The target was an N-acetyltransferase from Limosilactobacillus.

Target sequence: MHYKYENNVLTVTNDQGEYVGELDYPAIPDYDNRYAIERVFVASTYRGTGVASDLVKTFVEHAKEEGWVIKLMCPYAVAQFKHHPEYQKVLLPEDRFPTTFTD

Starting nanobody, numbered sequentially along the chain: EVQLVESGGGLVQTGGSLRLSCTASGSISEFEDIGWYRQVPGTQYELVAGIYRGVIKLYEDSVKGRFTISRDNAKNTLYLQMNSLKPEDTGMYYCAGFDDEAWELSWGQGTQVTVSS

Folding the sequences together gives this model.
Amino acid sequence: MHYKYENNVLTVTNDQGEYVGELDYPAIPDYDNRYAIERVFVASTYRGTGVASDLVKTFVEHAKEEGWVIKLMCPYAVAQFKHHPEYQKVLLPEDRFPTTFTD
Amino acid sequence: EVQLVESGGGLVQTGGSLRLSCTASGSISEFEDIGWYRQVPGTQYELVAGIYRGVIKLYEDSVKGRFTISRDNAKNTLYLQMNSLKPEDTGMYYCAGFDDEAWELSWGQGTQVTVSS
């Protein structure tokens, strides 16, 4: 699987260069280096194979490296951040929320 | 894993004061990001006050000038001093912080604050 950042889209392709899915991360002008996760999409033949969760993981790792600050605008991304509370480091403190381990 | 425990909540009249405390099972100074959140049941969590990136104090607009966050490393405690309390300050108050060594979000069980008119 190959990942490419271009025009505020993280695209994933297979080893044959075929489209597999994407994560859309438009800029938000309220802070420097601020982006939303707006959409996570996986082609129907790849659904249920972990591609969507890998897209979010890859994006979060990139955001940590680049010092990007993320806003969640996608229900799938919200669910991923609930299951991976360590991802919340890339959110502003006002956007953070409790997870299952706080009950 | 660092655990956070809140205390100091209670019932107080409008105009009163409370001081919330948050103690850590490890060292409170290890948190770059730690703060206080509140929730009225059925609503979203709201950041009340926080320490961001170790040094930046953040306050929600409605509490500025009334609430003060502080960290006492010698006592291993994060404080929230709440003055001039209003009924709209009523809610469950949580201490929460990101433990960068464990790469885990730590979130307490909460302490109830109730402000009567």

The structures and binding outcomes described here were all computed, and none was measured.

Step 1 combined F98L, D100W and S106K in CDR3, and predicted affinity fell relative to the starting design. The binder's Phe98 had packed against Glu86 and Lys89 on a target helix, and its Asp100 had formed a salt bridge with that same lysine. Ser106 had no stable contact. The variant could not be placed reliably on the target. Losing both a ring and a charge around Lys89 may have hurt, but the effects could not be separated.

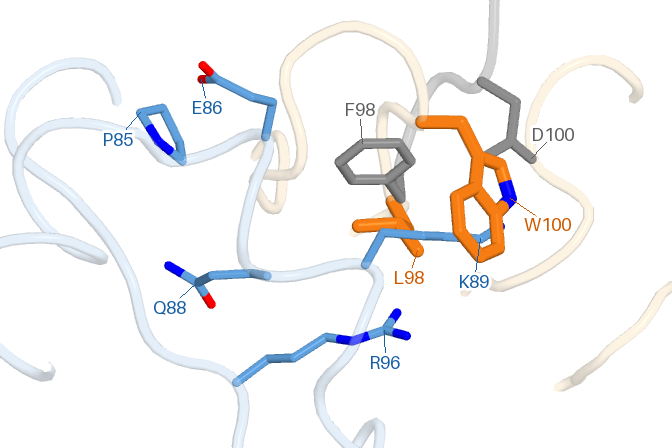
F98L and D100W are laid onto the earlier pose near target Glu86, Lys89 and Arg96, with old side chains gray, new ones orange and target residues blue. These views use one predicted model apiece and draw its polar contacts as dashes; the text follows the consensus of the predictions, so the two can differ.

Step 2 tried D33Y, F98S and L105V, which lowered predicted affinity. In CDR1, Asp33 had made salt bridges to the target's Lys89 and Arg96, which a neutral tyrosine cannot do. The two CDR3 swaps shrank side chains that had rested on the target, Phe98 on Glu86 and Lys89, and Leu105 on Pro85. No dependable binding mode emerged.

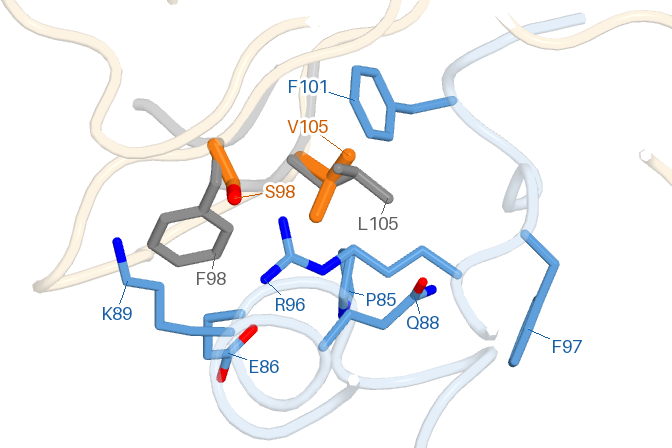
F98S and L105V are overlaid on the earlier pose beside target Pro85, Glu86 and Lys89.

With L58S alone in step 3, predicted affinity was lower. Leu58 in CDR2 had lain against the target's Pro93, and with serine the binder's placement became uncertain. A proline ring offers a nonpolar surface, which a short polar side chain probably covered poorly.

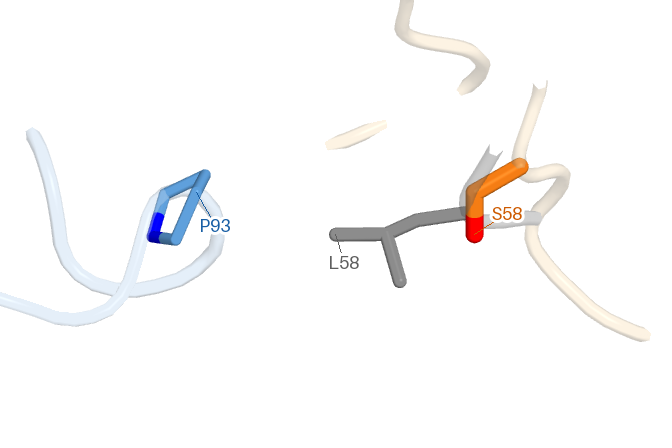
L58S is shown beside target Pro93.

Step 4 made the conservative swaps D33E, Y52F and D100E, and predicted affinity dropped. The two aspartates had both paired with the target's Lys89, while Tyr52 in CDR2 had packed on its Leu92 and Pro93. Both charges and the ring were retained, yet the variant had no well-defined pose. The length of the acids or the tyrosine's hydroxyl may have mattered.

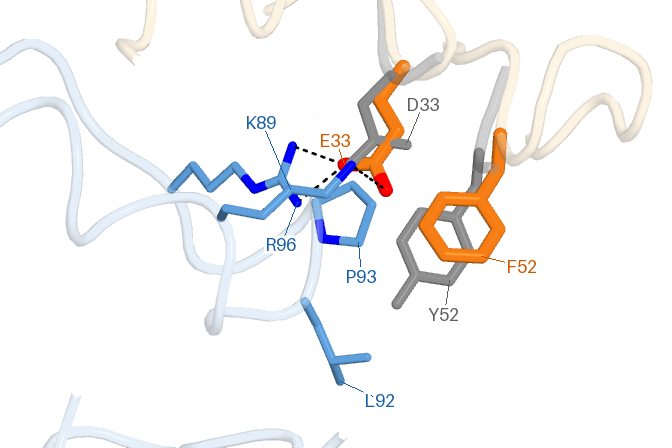
D33E and Y52F are shown with target Lys89, Leu92, Pro93 and Arg96.

In step 5, S106G reduced predicted affinity. Ser106 in CDR3 had no lasting contact to lose, so the contacts did not explain why the pose became unreliable. Glycine might have loosened the backbone between Leu105 and Trp107, both of which touched the target.

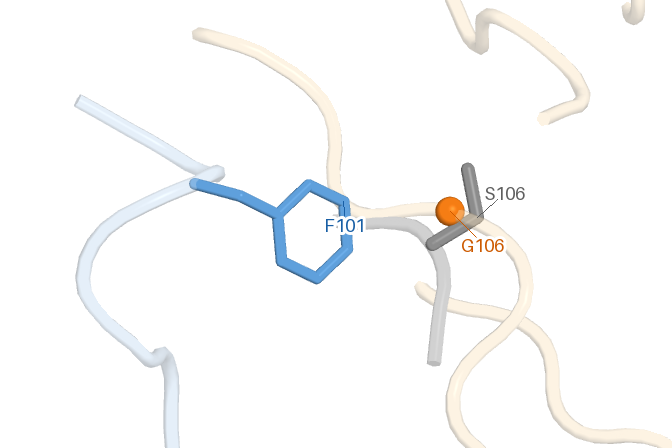
S106G is laid onto the earlier pose near target Phe101.

Step 6 brought together E32N, Y52K and S106D, and predicted affinity came out lower. Asparagine removed the charge with which Glu32 in CDR1 had bridged to the target's Lys89. Lysine replaced the ring of Tyr52 over Leu92 and Pro93, and aspartate added a charge at a position without steady contacts. No trustworthy pose was found, and any of the swaps could have contributed.

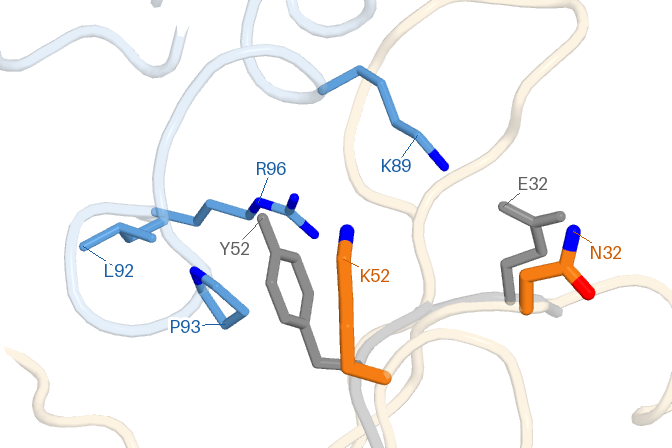
Y52K and E32N are overlaid on the earlier pose with target Lys89, Leu92, Pro93 and Arg96.

Step 7 introduced E30S and I34M in CDR1 and K57I in CDR2, and predicted affinity rose sharply. None of these positions touched the target consistently before or after, so direct contacts did not account for the gain. They lay close in sequence to the binder's Glu32, Asp33 and Leu58 and may have helped to position those residues, though no single swap could be credited. This variant became the running best, and all three swaps were carried forward.

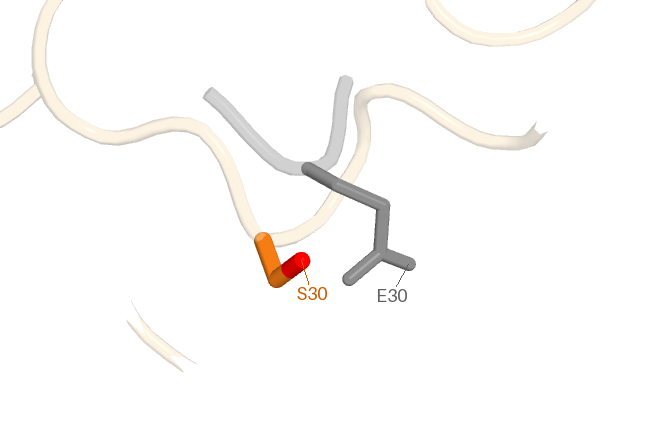
E30S is shown, with no target residue near enough to draw.

For step 8, D33N, L58S and F98L left predicted affinity far below that of the running best. Asparagine kept roughly the shape of Asp33 but lacked the charge for pairing with the target's Lys89 and Arg96. The other swaps reduced the side chains covering Pro93 and the Glu86 and Lys89 patch. With several parts of the interface altered at once, the binder had no clear placement.

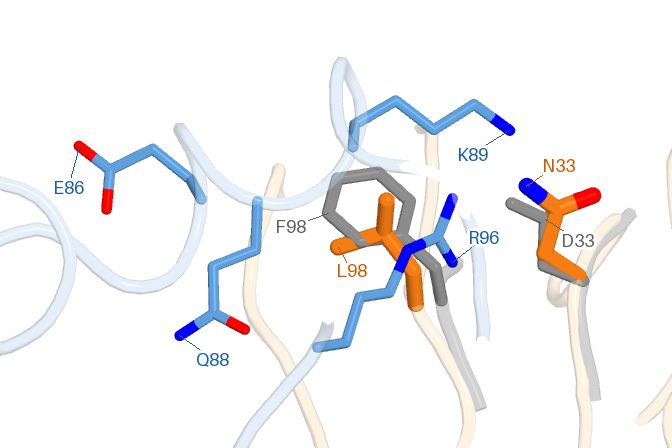
D33N and F98L are laid onto the earlier pose near target Glu86, Lys89 and Arg96.

Step 9 made the single swap Y52T, and predicted affinity fell steeply. Tyr52 had spread across the target's Leu92 and Pro93, and the threonine variant had no reliable pose. Threonine has a hydroxyl too, but is much shorter, which suggested that this binding mode relied on the reach and broad face of the tyrosine.

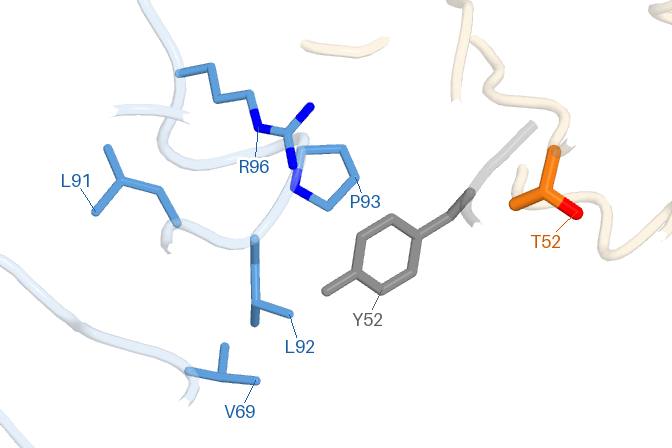
Y52T is overlaid on the earlier pose beside target Leu92 and Pro93.

After D33L, Y52R and R53H in step 10, predicted affinity was essentially unchanged. The binder, however, was modelled in a different pose. Leu33 packed on the target's Pro26 and Met73, where Asp33 had paired with Lys89 and Arg96. Arg52 lay against Pro26 and formed a salt bridge with Glu38, in place of the tyrosine's contacts with Leu92 and Pro93. In CDR2, Arg53 had only grazed the target's Val69, and His53 similarly brushed Ala27 and Pro29. New nonpolar contacts and a new charge pair apparently made up for those lost, but the swaps were not kept.

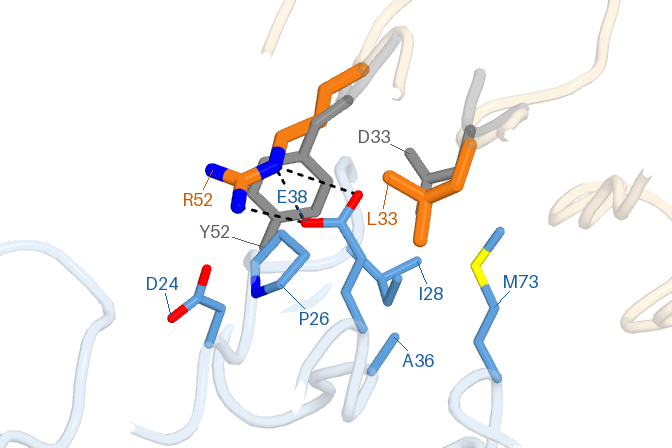
D33L and Y52R are shown with the old binder laid onto the new pose, near target Pro26, Glu38 and Met73.

Step 11 tested F98R by itself, and predicted affinity was much lower. Phe98 had packed on the target's Glu86 and Lys89, whereas the arginine variant could not be placed with confidence. Arginine could in principle pair with Glu86, but it would also bring a positive charge near Lys89. A flat nonpolar ring seemed better suited to lying along the carbon portions of those side chains.

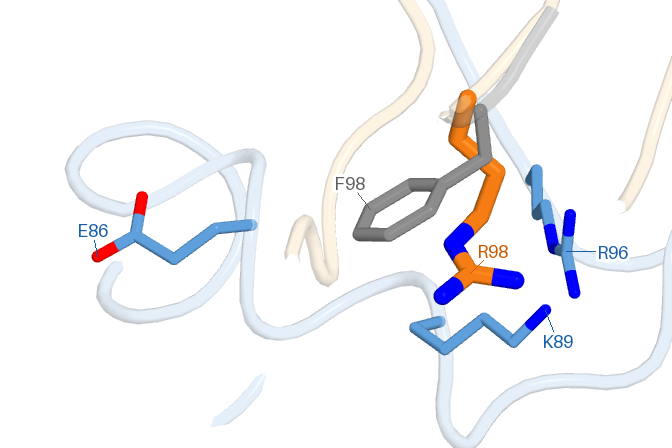
F98R is laid onto the earlier pose with target Glu86, Lys89 and Arg96.

In step 12, G54S raised predicted affinity. Neither glycine nor serine at this CDR2 position made a persistent contact with the target. Serine restricts the backbone more and may have steadied the loop carrying Tyr52, although the contacts offered no explanation. The swap joined those from step 7 in a new running best.

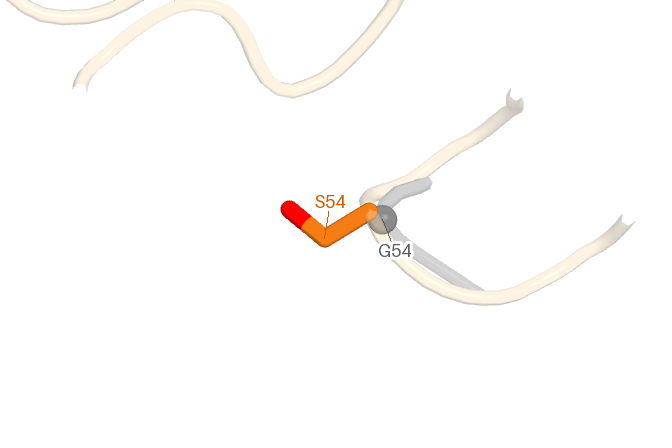
G54S is shown, with no target residue within drawing range.

Step 13 combined Y52F, L58E and F98G, and predicted affinity fell a long way. The swaps took the hydroxyl from Tyr52, put a charge where Leu58 had met the target's Pro93, and removed the side chain that had covered its Glu86 and Lys89. The resulting pose was uncertain. Lost nonpolar packing was a plausible cause, and the effect of the hydroxyl remained unresolved.

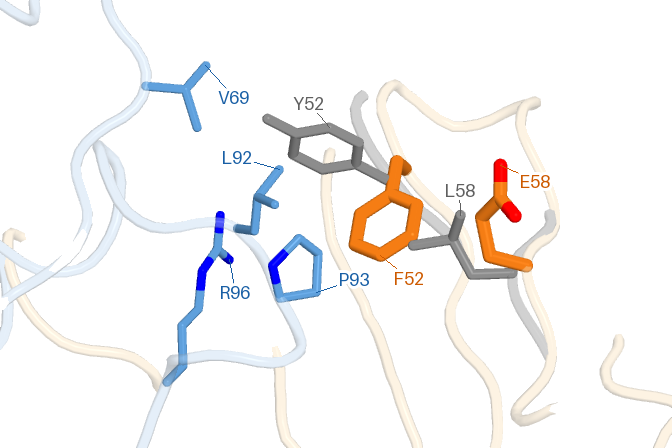
Y52F and L58E are overlaid on the earlier pose near target Leu92 and Pro93.

With W103I in step 14, predicted affinity declined. In the running best, Trp103 in CDR3 had packed against the target's Lys64, Glu86 and Lys89. Isoleucine kept only a glancing contact with Glu86. Being nonpolar was apparently not enough here, since the smaller side chain did not span the helical surface that the indole had covered.

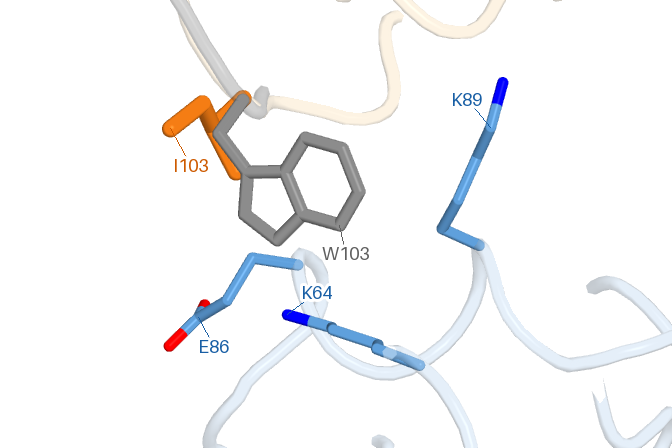
W103I is shown with target Lys64, Glu86 and Lys89.

Step 15 tried D33E, R53S and D100S, giving far lower predicted affinity. Glutamate lengthened the acid that had paired with the target's Lys89 and Arg96, while serine at position 100 removed another partner of Lys89. Arg53 had only a faint contact with Val69 to lose. No convincing pose remained, possibly because the acids around the lysine were disturbed.

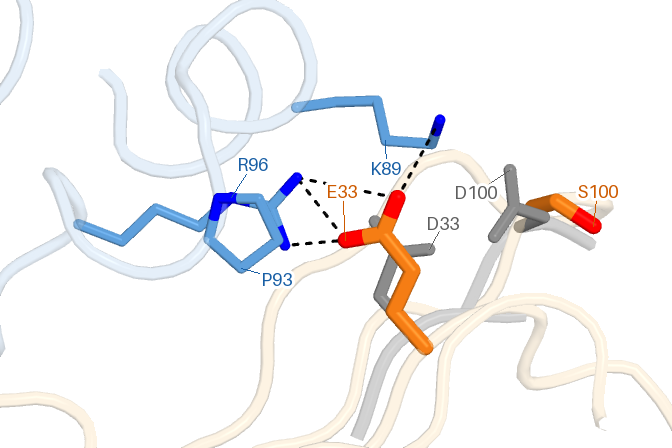
D33E and D100S are shown near target Lys89 and Arg96.

In step 16, D33Y, F98W and L105V cut predicted affinity heavily. Tyrosine removed the charge facing the target's Lys89 and Arg96, tryptophan enlarged the ring on Glu86 and Lys89, and valine shortened Leu105, which in the running best had touched Pro85 and Gln88. The variant had no dependable placement. Keeping an aromatic residue at position 98 did not preserve the pose in this combination.

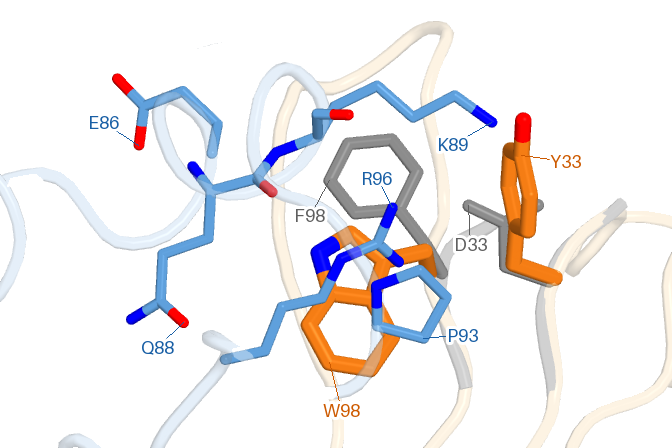
D33Y and F98W are laid onto the earlier pose beside target Glu86, Lys89 and Arg96.

The best design overall came from step 12 and carried E30S, I34M, G54S and K57I. Its predicted affinity was far higher than that of the starting nanobody, and its interface was modelled with moderate confidence.

Final sequence: EVQLVESGGGLVQTGGSLRLSCTASGSISSFEDMGWYRQVPGTQYELVAGIYRSVIILYEDSVKGRFTISRDNAKNTLYLQMNSLKPEDTGMYYCAGFDDEAWELSWGQGTQVTVSS

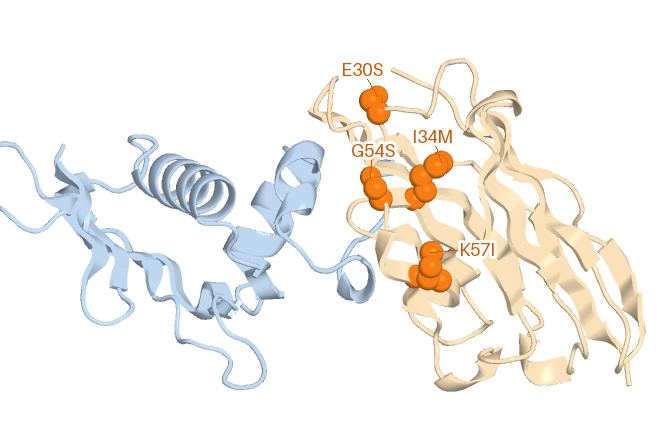
The whole final complex is shown with the target pale blue, the binder pale orange and the side chains that differ from the start as orange spheres.

For this target, the predictions favored a binder that surrounded Lys89 with acids and broad rings. The binder's Glu32, Asp33 and Asp100 all paired with that lysine, and Asp33 also reached Arg96, although none of these acids was changed alone. Single swaps supported phenylalanine at position 98 and tryptophan at 103, with Leu105 covering the target's nearby Pro85 and Gln88.

The target's Pro93 was a second focus, where the predictions favored tyrosine at binder position 52 and leucine at 58. Framework residues, left unchanged throughout, completed the interface. Tyr37 packed on Pro93 and hydrogen-bonded to its backbone, Leu47 lay on Pro93 and Glu94, Tyr45 met Pro98, and Trp107 covered Phe97 and Pro98.

Within this pose, the predictions argued against shrinking the side chains at binder positions 52, 58 and 103, placing arginine at 98 or placing glycine at 106. Combinations that neutralized or lengthened the acids also fared poorly, apart from one that held level in a different pose. The predicted gains came from keeping the contact residues and changing their neighbors in CDR1 and CDR2, with Ser30, Met34 and Ile57 as a set and Ser54 as a further addition.